# Editing a minibinder against a 4-vinyl reductase domain protein

The target is the 4-vinyl reductase 4VR domain-containing protein from Sporomusa sphaeroides.

Target sequence: MRQVLREAYGEEQTAALFRRAGQVAGSTFALGRMKLDMGLDAFAAQLQQVFSEEKIGILRLEEFDSATGRFVLTVGEDLGCSGLPVTNEMVCSYDEGFLAGILKEYTGVSYSVKEIDCWANGGRVCRFQGVPGGEGG

Starting minibinder: NRRDLYIYNFYAVFRAIRFFERLVRRRKEGEEVSEEELEEAMESLIIMIEVAEEIARRLRRRRRR

Predicted structure:
Amino acid sequence: MRQVLREAYGEEQTAALFRRAGQVAGSTFALGRMKLDMGLDAFAAQLQQVFSEEKIGILRLEEFDSATGRFVLTVGEDLGCSGLPVTNEMVCSYDEGFLAGILKEYTGVSYSVKEIDCWANGGRVCRFQGVPGGEGG
Amino acid sequence: NRRDLYIYNFYAVFRAIRFFERLVRRRKEGEEVSEEELEEAMESLIIMIEVAEEIARRLRRRRRR
């Protein structure tokens, strides 16, 4: 029996399912809550505002590479991590999907979003990198 | 009744995910969580995601035609 293989597939499939769930939630959030016809600076400001209004977290756009389309952003006091153990990778997959879904609706292209840092403090600050292309749906 | 469908997709789907994650964690920690419980939770999550995807398709059709 390949119990180890089944556990590996189950965990990977669960993360993919959580990312899929996040992506649909992010897509509908962008479509239902946001205005998408605007330049990047205005969109980032709006995204920060709606994250605060819905108590999702404190969003900051830290980097944008116009040559590649790569983003780095942070979310402080992230709802996904609030009240949960810091090390839950499955919840991080949902957050990655949520951001990817919003970015797809804004840009029209799929994004691959990965959490690259998670720092403990009085409130959590999680850093995400988004790169266009990848395993979009 | 809720005002906006995006709120349903955000909170209901997220809550289902946290429920499933806790069930998986409890089993990993040695609690007796049956395969039937895990399958039912997984099926519920998949159904909620499929409903959310249909909502997204309807919103997209109305806003990006």
């Amino acid at each position: 029996m390949r119990q180890v293989l089944r556990e590996a597939y189950g965990e990977e499939q669960t993360a993919a399912l959580f990312r899929r769930a996040g992506q649909v939630a992010g897509s509908t959030f962008a479509l239902g809550r946001m205005k998408l016809d605007m330049g990047l600076d205005a969109f980032a400001a709006q995204l920060q505002q709606v994250f605060s209004e819905e108590k999702i977290g404190i969003l900051r756009l830290e980097e944008f590479d116009s040559a590649t389309g790569r983003f780095v952003l942070t979310v402080g006091e992230d709802l996904g991590c609030s009240g949960l153990p810091v090390t839950n990778e499955m919840v991080c997959s949902y957050d990655e999907g949520f951001l990817a879904g919003i970015l797809k609706e804004y840009t029209g292209v799929s994004y691959s979003v990965k959490e690259i840092d998670c720092w403990a403090n009085g409130g959590r600050v999680c850093r995400f990198q988004g790169v266009p292309g990848g395993e979009g749906g | 009744n809720r005002r906006d469908l995006y709120i349903y997709n955000f909170y209901a789907v997220f809550r289902a995910i946290r429920f499933f994650e806790r069930l998986v964690r409890r089993r990993k920690e040695g609690e007796e969580v049956s395969e039937e419980e895990l399958e039912e939770a997984m099926e519920s999550l998949i159904i909620m995601i499929e409903v959310a995807e249909e909502i997204a398709r309807r919103l997209r059709r109305r806003r990006r035609r």

All structures and outcomes here come from computation, and no affinity has been measured.

## Arg63 to Leu

Changing the binder's Arg63 to Leu is predicted to be strongly deleterious. From the tail after the second helix, the arginine lies against target Leu31 and hydrogen-bonds to its backbone. Leucine's side chain cannot form that bond, and the candidate has no reliable docked position, suggesting that this polar contact anchors the binder. The starting design remains the current lead.

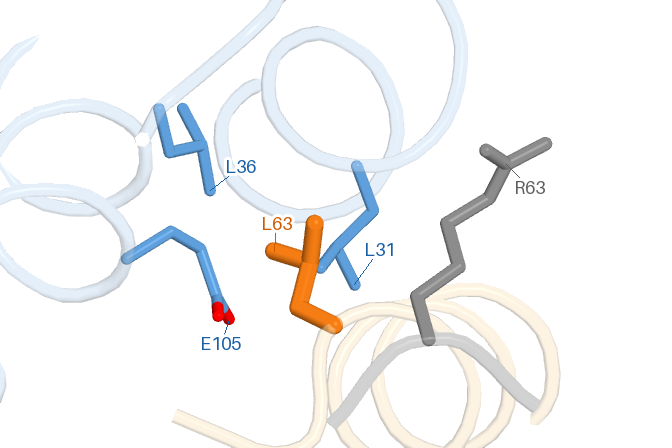
Arg63 to Leu is overlaid on the earlier pose near target Leu31, Leu36 and Glu105, with the old side chain gray, the new one orange and target residues blue. These views use one predicted model apiece and draw its polar contacts as dashes; a bond that most other predictions lack is treated as absent in the text.

## Ile55 to Ala

Ile55 to Ala, in the binder's second helix, is predicted to be neutral. Isoleucine only grazes target Thr28, so little is lost when alanine makes no lasting contact. Binder Phe10 gains packing against target Tyr94, but the edit is not kept.

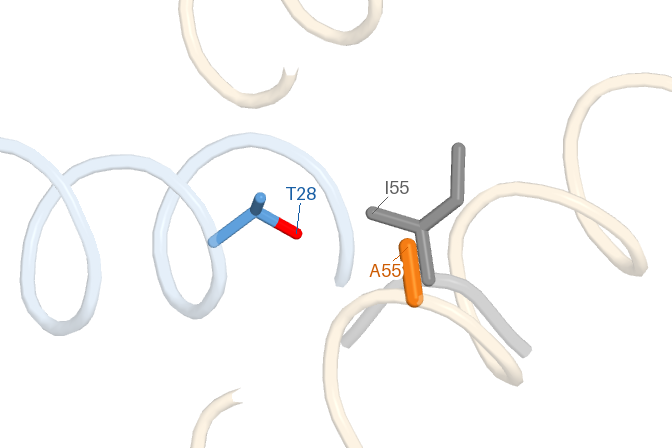
Ile55 to Ala is shown beside target Thr28.

## Glu53 to Lys and Arg63 to His

Together, Glu53 to Lys and Arg63 to His are predicted to be severely deleterious. Glu53, in the binder's second helix, forms a salt bridge with target Arg20 and rests on target Val24. Lysine would bring like charges together, while histidine may be too short to reach the backbone of target Leu31. Either edit could explain why no dependable complex emerges, and both are dropped.

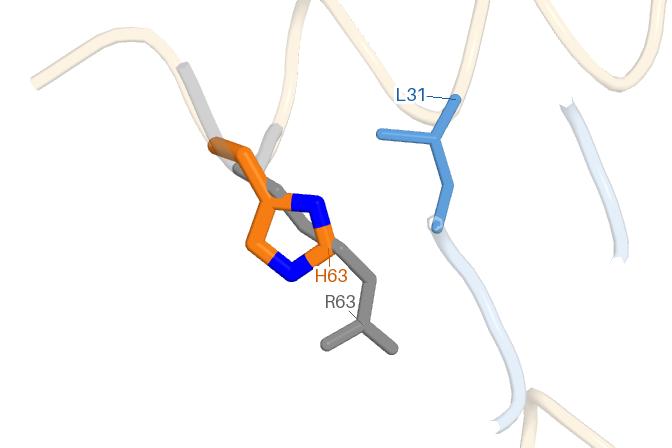
Arg63 to His is superimposed on the earlier pose beside target Leu31.

## Val13 to Ile

The edit Val13 to Ile, in the binder's first helix, is predicted to be beneficial. Valine packs against target Ala21, whereas isoleucine reaches target Tyr94. Binder Phe10 also gains contact with that tyrosine and binder Ile7 with target Glu54, although binder Ile17 leaves target Ala21 and binder Arg3 approaches the like-charged target Arg33. The extra carbon plausibly fills this hydrophobic groove better. This candidate becomes the current lead.

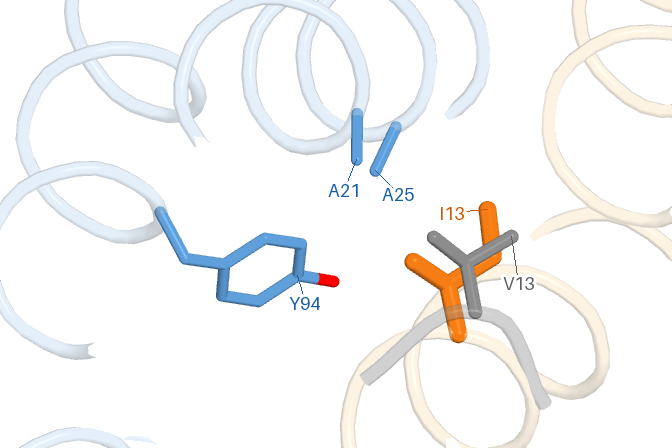
Val13 to Ile is shown with target Ala21, Ala25 and Tyr94.

## Arg63 to Leu alongside Ile13

Made in the current lead, Arg63 to Leu is again predicted to be strongly deleterious. The binder's arginine now hydrogen-bonds to the backbones of target Leu31 and Met34 and packs against target Leu31 and Leu36. With leucine, the binder cannot be placed with confidence, so hydrophobicity alone appears insufficient here. Arginine stays.

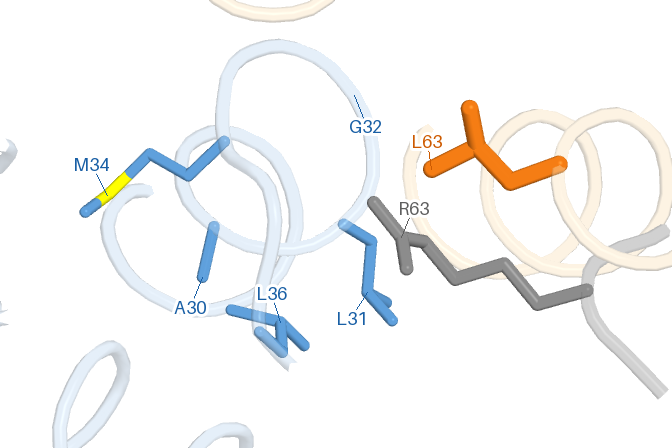
Arg63 to Leu is overlaid on the earlier pose near target Leu31, Met34 and Leu36.

## Tyr11 to Trp

Replacing Tyr11 with Trp in the binder's first helix is predicted to be neutral. Tyrosine hydrogen-bonds to the backbone of target Glu54 and packs against target Leu79, while tryptophan merely brushes target Glu54 and Lys55. That hydrogen bond therefore seems dispensable, at least with another aromatic ring in place. The current lead is unchanged.

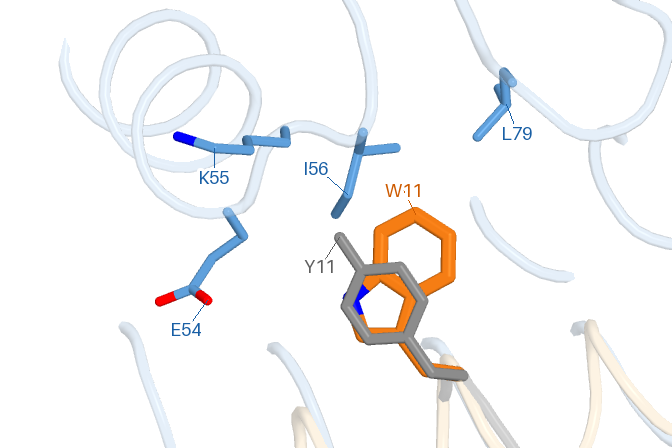
Tyr11 to Trp is shown with target Glu54, Lys55 and Leu79.

## Ile46 to Leu

Ile46 to Leu, in the binder's second helix, is predicted to be neutral. Both isomers rest against target Leu17, which appears to accept either branching pattern. Small shifts elsewhere, including a hydrogen bond from binder Asn9 to target Thr28, bring no net gain, and isoleucine is retained.

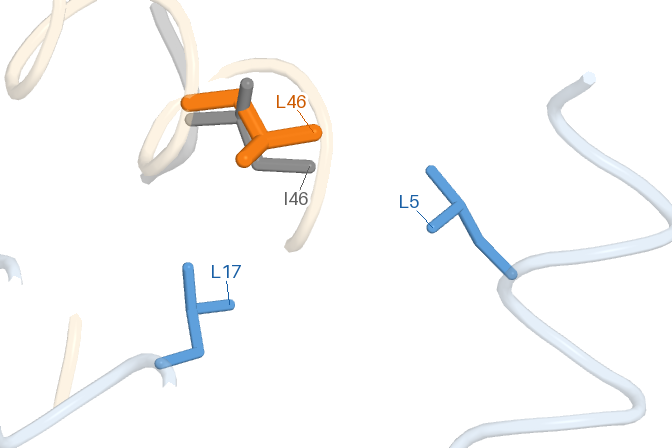
Ile46 to Leu is shown with target Leu5 and Leu17.

## Leu59 to Asn

A neutral outcome is predicted for Leu59 to Asn, near the end of the binder's second helix. Leucine packs against target Thr28 and Leu31. Asparagine keeps only the latter contact, and binder Ile55 also leaves the threonine. Tolerance of a polar residue suggests a partly exposed site. The edit is not adopted.

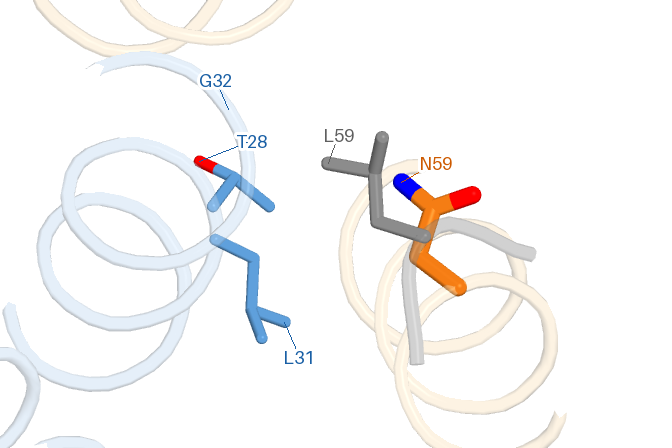
Leu59 to Asn is shown with target Thr28, Leu31 and Gly32.

## Val24 to Leu

Lengthening the binder's Val24 to Leu, in the first helix, is predicted to be beneficial. In the current lead, valine has no persistent target contact, but leucine reaches target Thr14. Binder Phe10 also gains target Leu79, while binder Ile46 loses target Leu17. The longer nonpolar side chain probably closes a gap at this end of the interface, and the edit is carried forward.

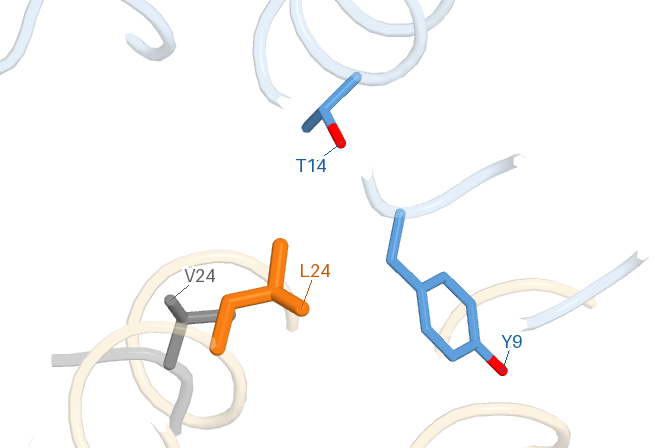
Val24 to Leu is shown with target Tyr9 and Thr14.

## Phe14 to Ile

Phe14 to Ile, in the binder's first helix, is predicted to be neutral. Both side chains pack against target Leu79, Gly80 and Tyr94, so this patch does not seem to require an aromatic ring. Binder Arg18 adds hydrogen bonds to the backbones of target Leu79 and Ser82 without improving the outcome. Phenylalanine stays.

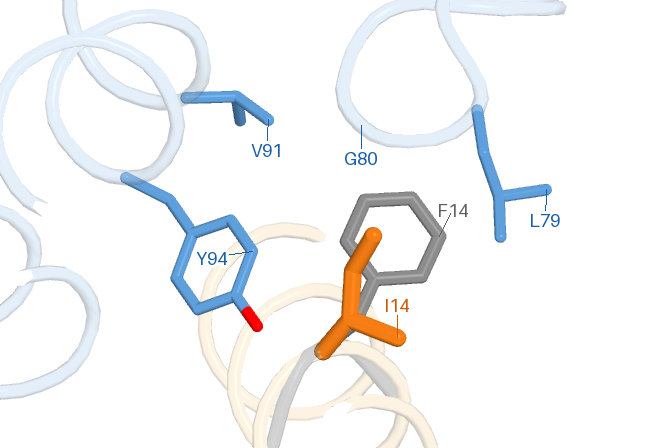
Phe14 to Ile is shown with target Leu79, Gly80, Val91 and Tyr94.

## Tyr6 to Ala

Trimming Tyr6 to Ala, early in the binder's first helix, is predicted to be beneficial. Tyrosine packs against target Phe29, Gly32, Arg33 and Glu54 and hydrogen-bonds to the last two. Alanine touches only target Gly32, but binder Arg3 and Ile7 now lie against target Arg33, and binder Asn9 hydrogen-bonds to target Thr28. Small residues opposite glycine often let helices approach closely, which may outweigh the lost contacts here. The candidate takes over as the current lead.

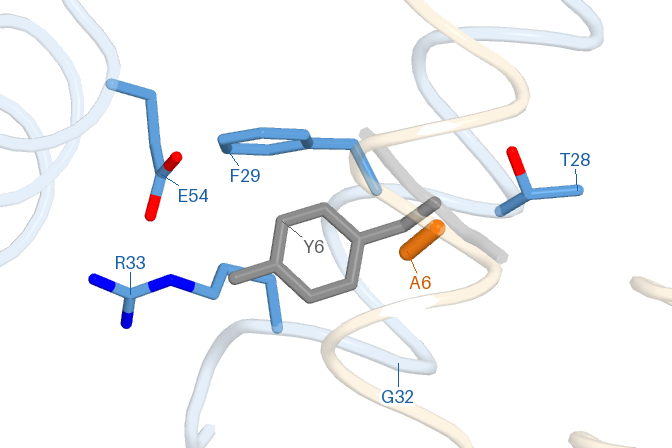
Tyr6 to Ala is shown with target Thr28, Phe29, Gly32, Arg33 and Glu54.

## Tyr11 to Thr and Leu38 to Asp

The pairing of Tyr11 to Thr with Leu38 to Asp is predicted to be strongly deleterious. Threonine gives up tyrosine's contacts with target Glu54 and Leu79, and aspartate, in the binder's second helix, loses leucine's packing against target Tyr9. Binder Asn9 also loses its hydrogen bond to target Thr28. Lost bulk or a charge at a nonpolar site could be responsible, but the effects cannot be separated. Neither edit is kept.

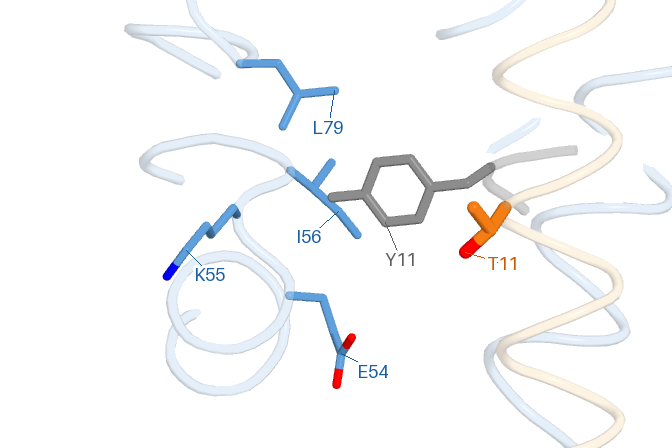
Tyr11 to Thr is shown with target Glu54, Lys55, Ile56 and Leu79.

## Glu53 to Ser

On its own, Glu53 to Ser is predicted to be severely deleterious. The binder's glutamate packs against target Val24 in the current lead, and in the starting design it also pairs with target Arg20. Serine offers neither that reach nor that charge, which may explain why no convincing docked arrangement is found. Glutamate is retained.

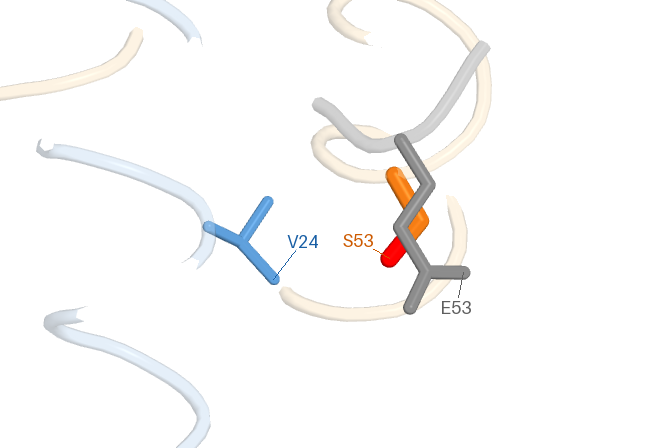
Glu53 to Ser is shown beside target Val24.

## Arg27 to Phe

Arg27 to Phe, late in the binder's first helix, is predicted to be strongly deleterious. Arginine only skims target Tyr9, yet phenylalanine leaves the binder's placement unresolved. So faint a contact does not explain the result. The edit is discarded.

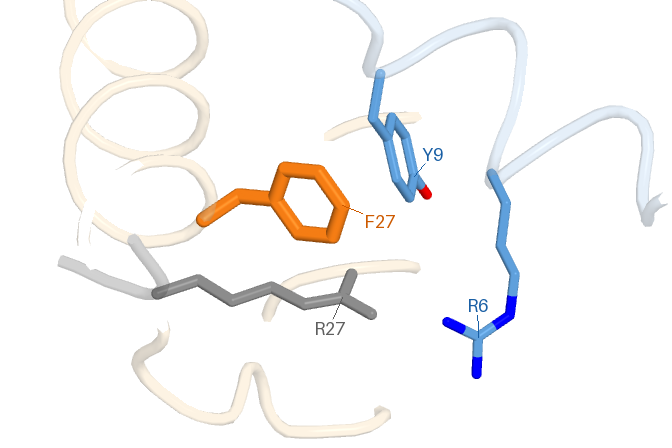
Arg27 to Phe is overlaid on the earlier pose near target Arg6 and Tyr9.

## Phe10 to Val

Reducing Phe10 to Val, in the binder's first helix, is predicted to be neutral. Phenylalanine packs against target Ile56, Leu79, Tyr94 and Phe98, while valine contacts target Phe29 and Phe98. A backbone hydrogen bond to target Tyr94 survives. New packing of binder Ile7 against target Phe29, and of binder Ile13 against target Ala21 and Ala25, may compensate for the missing ring. The current lead stands.

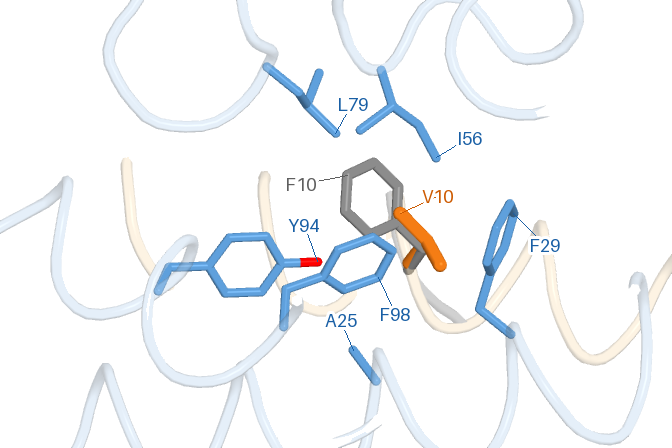
Phe10 to Val is shown with target Phe29, Ile56, Leu79, Tyr94 and Phe98.

## Ala52 to Phe

Enlarging Ala52 to Phe, in the binder's second helix, is predicted to be deleterious. The ring gains no partner beyond target Val24, which alanine already touches, and binder Asn9 loses its hydrogen bond to target Thr28. The added bulk may crowd a close fit, and alanine stays.

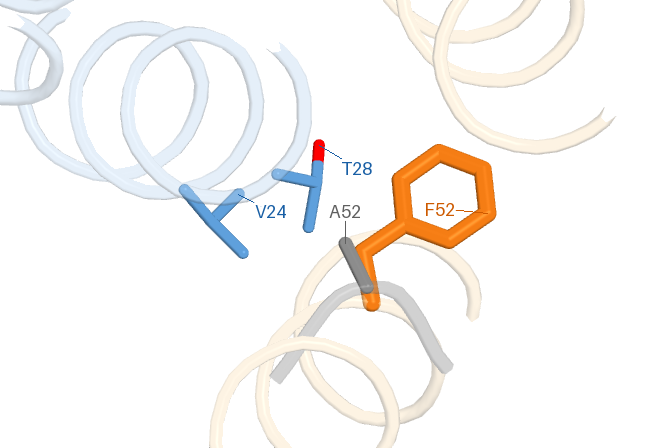
Ala52 to Phe is shown with target Val24 and Thr28.

## Arg3 to Phe and Phe14 to Ile

Combining Arg3 to Phe with Phe14 to Ile is predicted to be deleterious. At the start of the binder's first helix, Phe3 packs against target Gly32 and Arg33, relieving a like-charge encounter but forfeiting arginine's salt bridge to target Glu54. Ile14 preserves the contacts with target Leu79, Gly80 and Tyr94. Its earlier neutrality casts suspicion on the Arg3 edit, although that edit is not tested alone and the background has changed. Both are set aside.

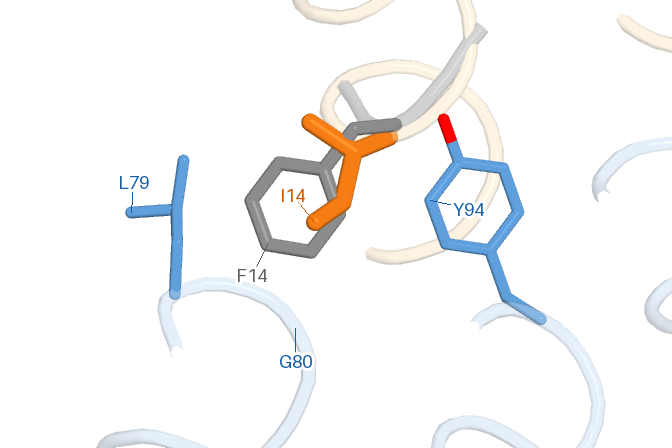
Phe14 to Ile is shown with target Leu79, Gly80 and Tyr94.

## Leu45 to Met

Leu45 to Met, in the binder's second helix, is predicted to be deleterious. Both residues pack against target Leu17 and Phe18, and binder Arg25 even gains contact with target Pro85. The contacts do not account for the decline, though methionine's greater flexibility could contribute. Leucine is kept.

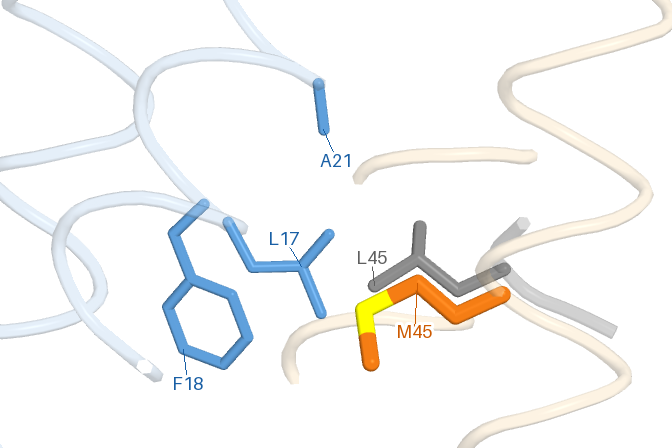
Leu45 to Met is shown with target Leu17, Phe18 and Ala21.

## Ile17 to Ala and Arg18 to Met

Made together in the binder's first helix, Ile17 to Ala and Arg18 to Met are predicted to be beneficial. Alanine retains isoleucine's packing against target Phe18 and Tyr94. Arginine only brushes target Leu79, Ser82 and Val91, and methionine lightly touches target Tyr94. Binder Phe10 trades target Leu79 and Tyr94 for Phe29, binder Ile13 gains target Ala21, and binder Tyr11 adds a hydrogen bond to target Glu54. Less bulk and charge may let the helix settle differently, but neither edit can be credited alone. Both are carried forward.

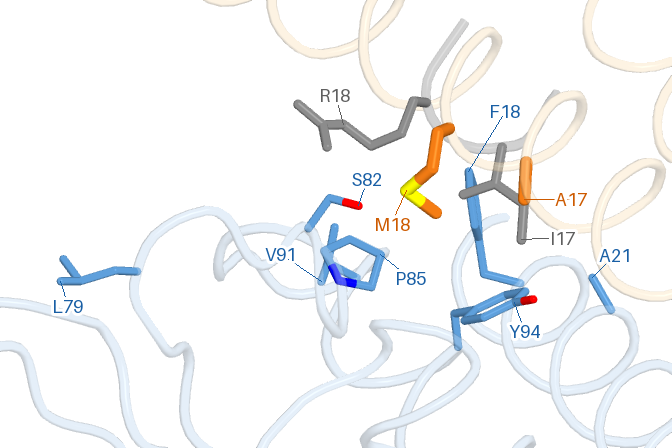
Ile17 to Ala and Arg18 to Met are shown with target Phe18, Leu79, Ser82, Val91 and Tyr94.

## The resulting design

The best design carries Tyr6 to Ala, Val13 to Ile, Ile17 to Ala, Arg18 to Met and Val24 to Leu, all in the first helix. It is predicted to be far better than the starting design, and its interface is modelled with confidence.

Final minibinder: NRRDLAIYNFYAIFRAAMFFERLLRRRKEGEEVSEEELEEAMESLIIMIEVAEEIARRLRRRRRR

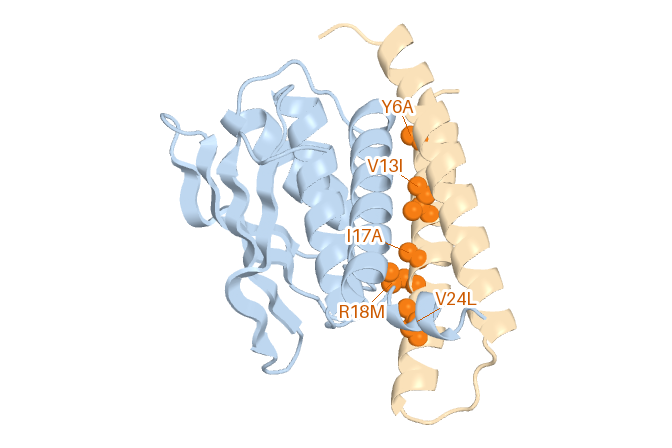
The final complex shows the target in pale blue, the binder in pale orange and the side chains that differ from the start as orange spheres.

## What this target wants from a binder

The predictions favor closely fitted nonpolar side chains along the binder's first helix. They prefer alanine at position 6 opposite target Gly32, isoleucine at 13 by target Ala21 and Ala25, and leucine at 24 near target Thr14 and Phe18. Ala17 and Met18 are favored as a pair. Binder positions 10 and 14, facing the hydrophobic surface around target Phe98 and Tyr94, each accept an aromatic or a branched aliphatic residue, and position 11 accepts tyrosine or tryptophan. On the second helix, the predictions favor Leu45 against target Leu17 and a small Ala52 against target Val24, while positions 46, 55 and 59 tolerate the edits tried.

Among polar residues, the predictions favor keeping binder Arg63 for the backbone of target Leu31 and Met34, and binder Glu53 opposite target Arg20. Binder Arg27 also appears worth keeping, for reasons that remain unclear. The final model includes hydrogen bonds from binder Asn9 and Glu21 to target Thr28 and Asn88, respectively, and a salt bridge from binder Arg60 to target Glu105, none tested by editing those positions.

The predictions argue against leucine at binder position 63, serine at 53, phenylalanine at 27 or 52, and methionine at 45. They also disfavor the pairs Lys53 with His63, Thr11 with Asp38, and Phe3 with Ile14.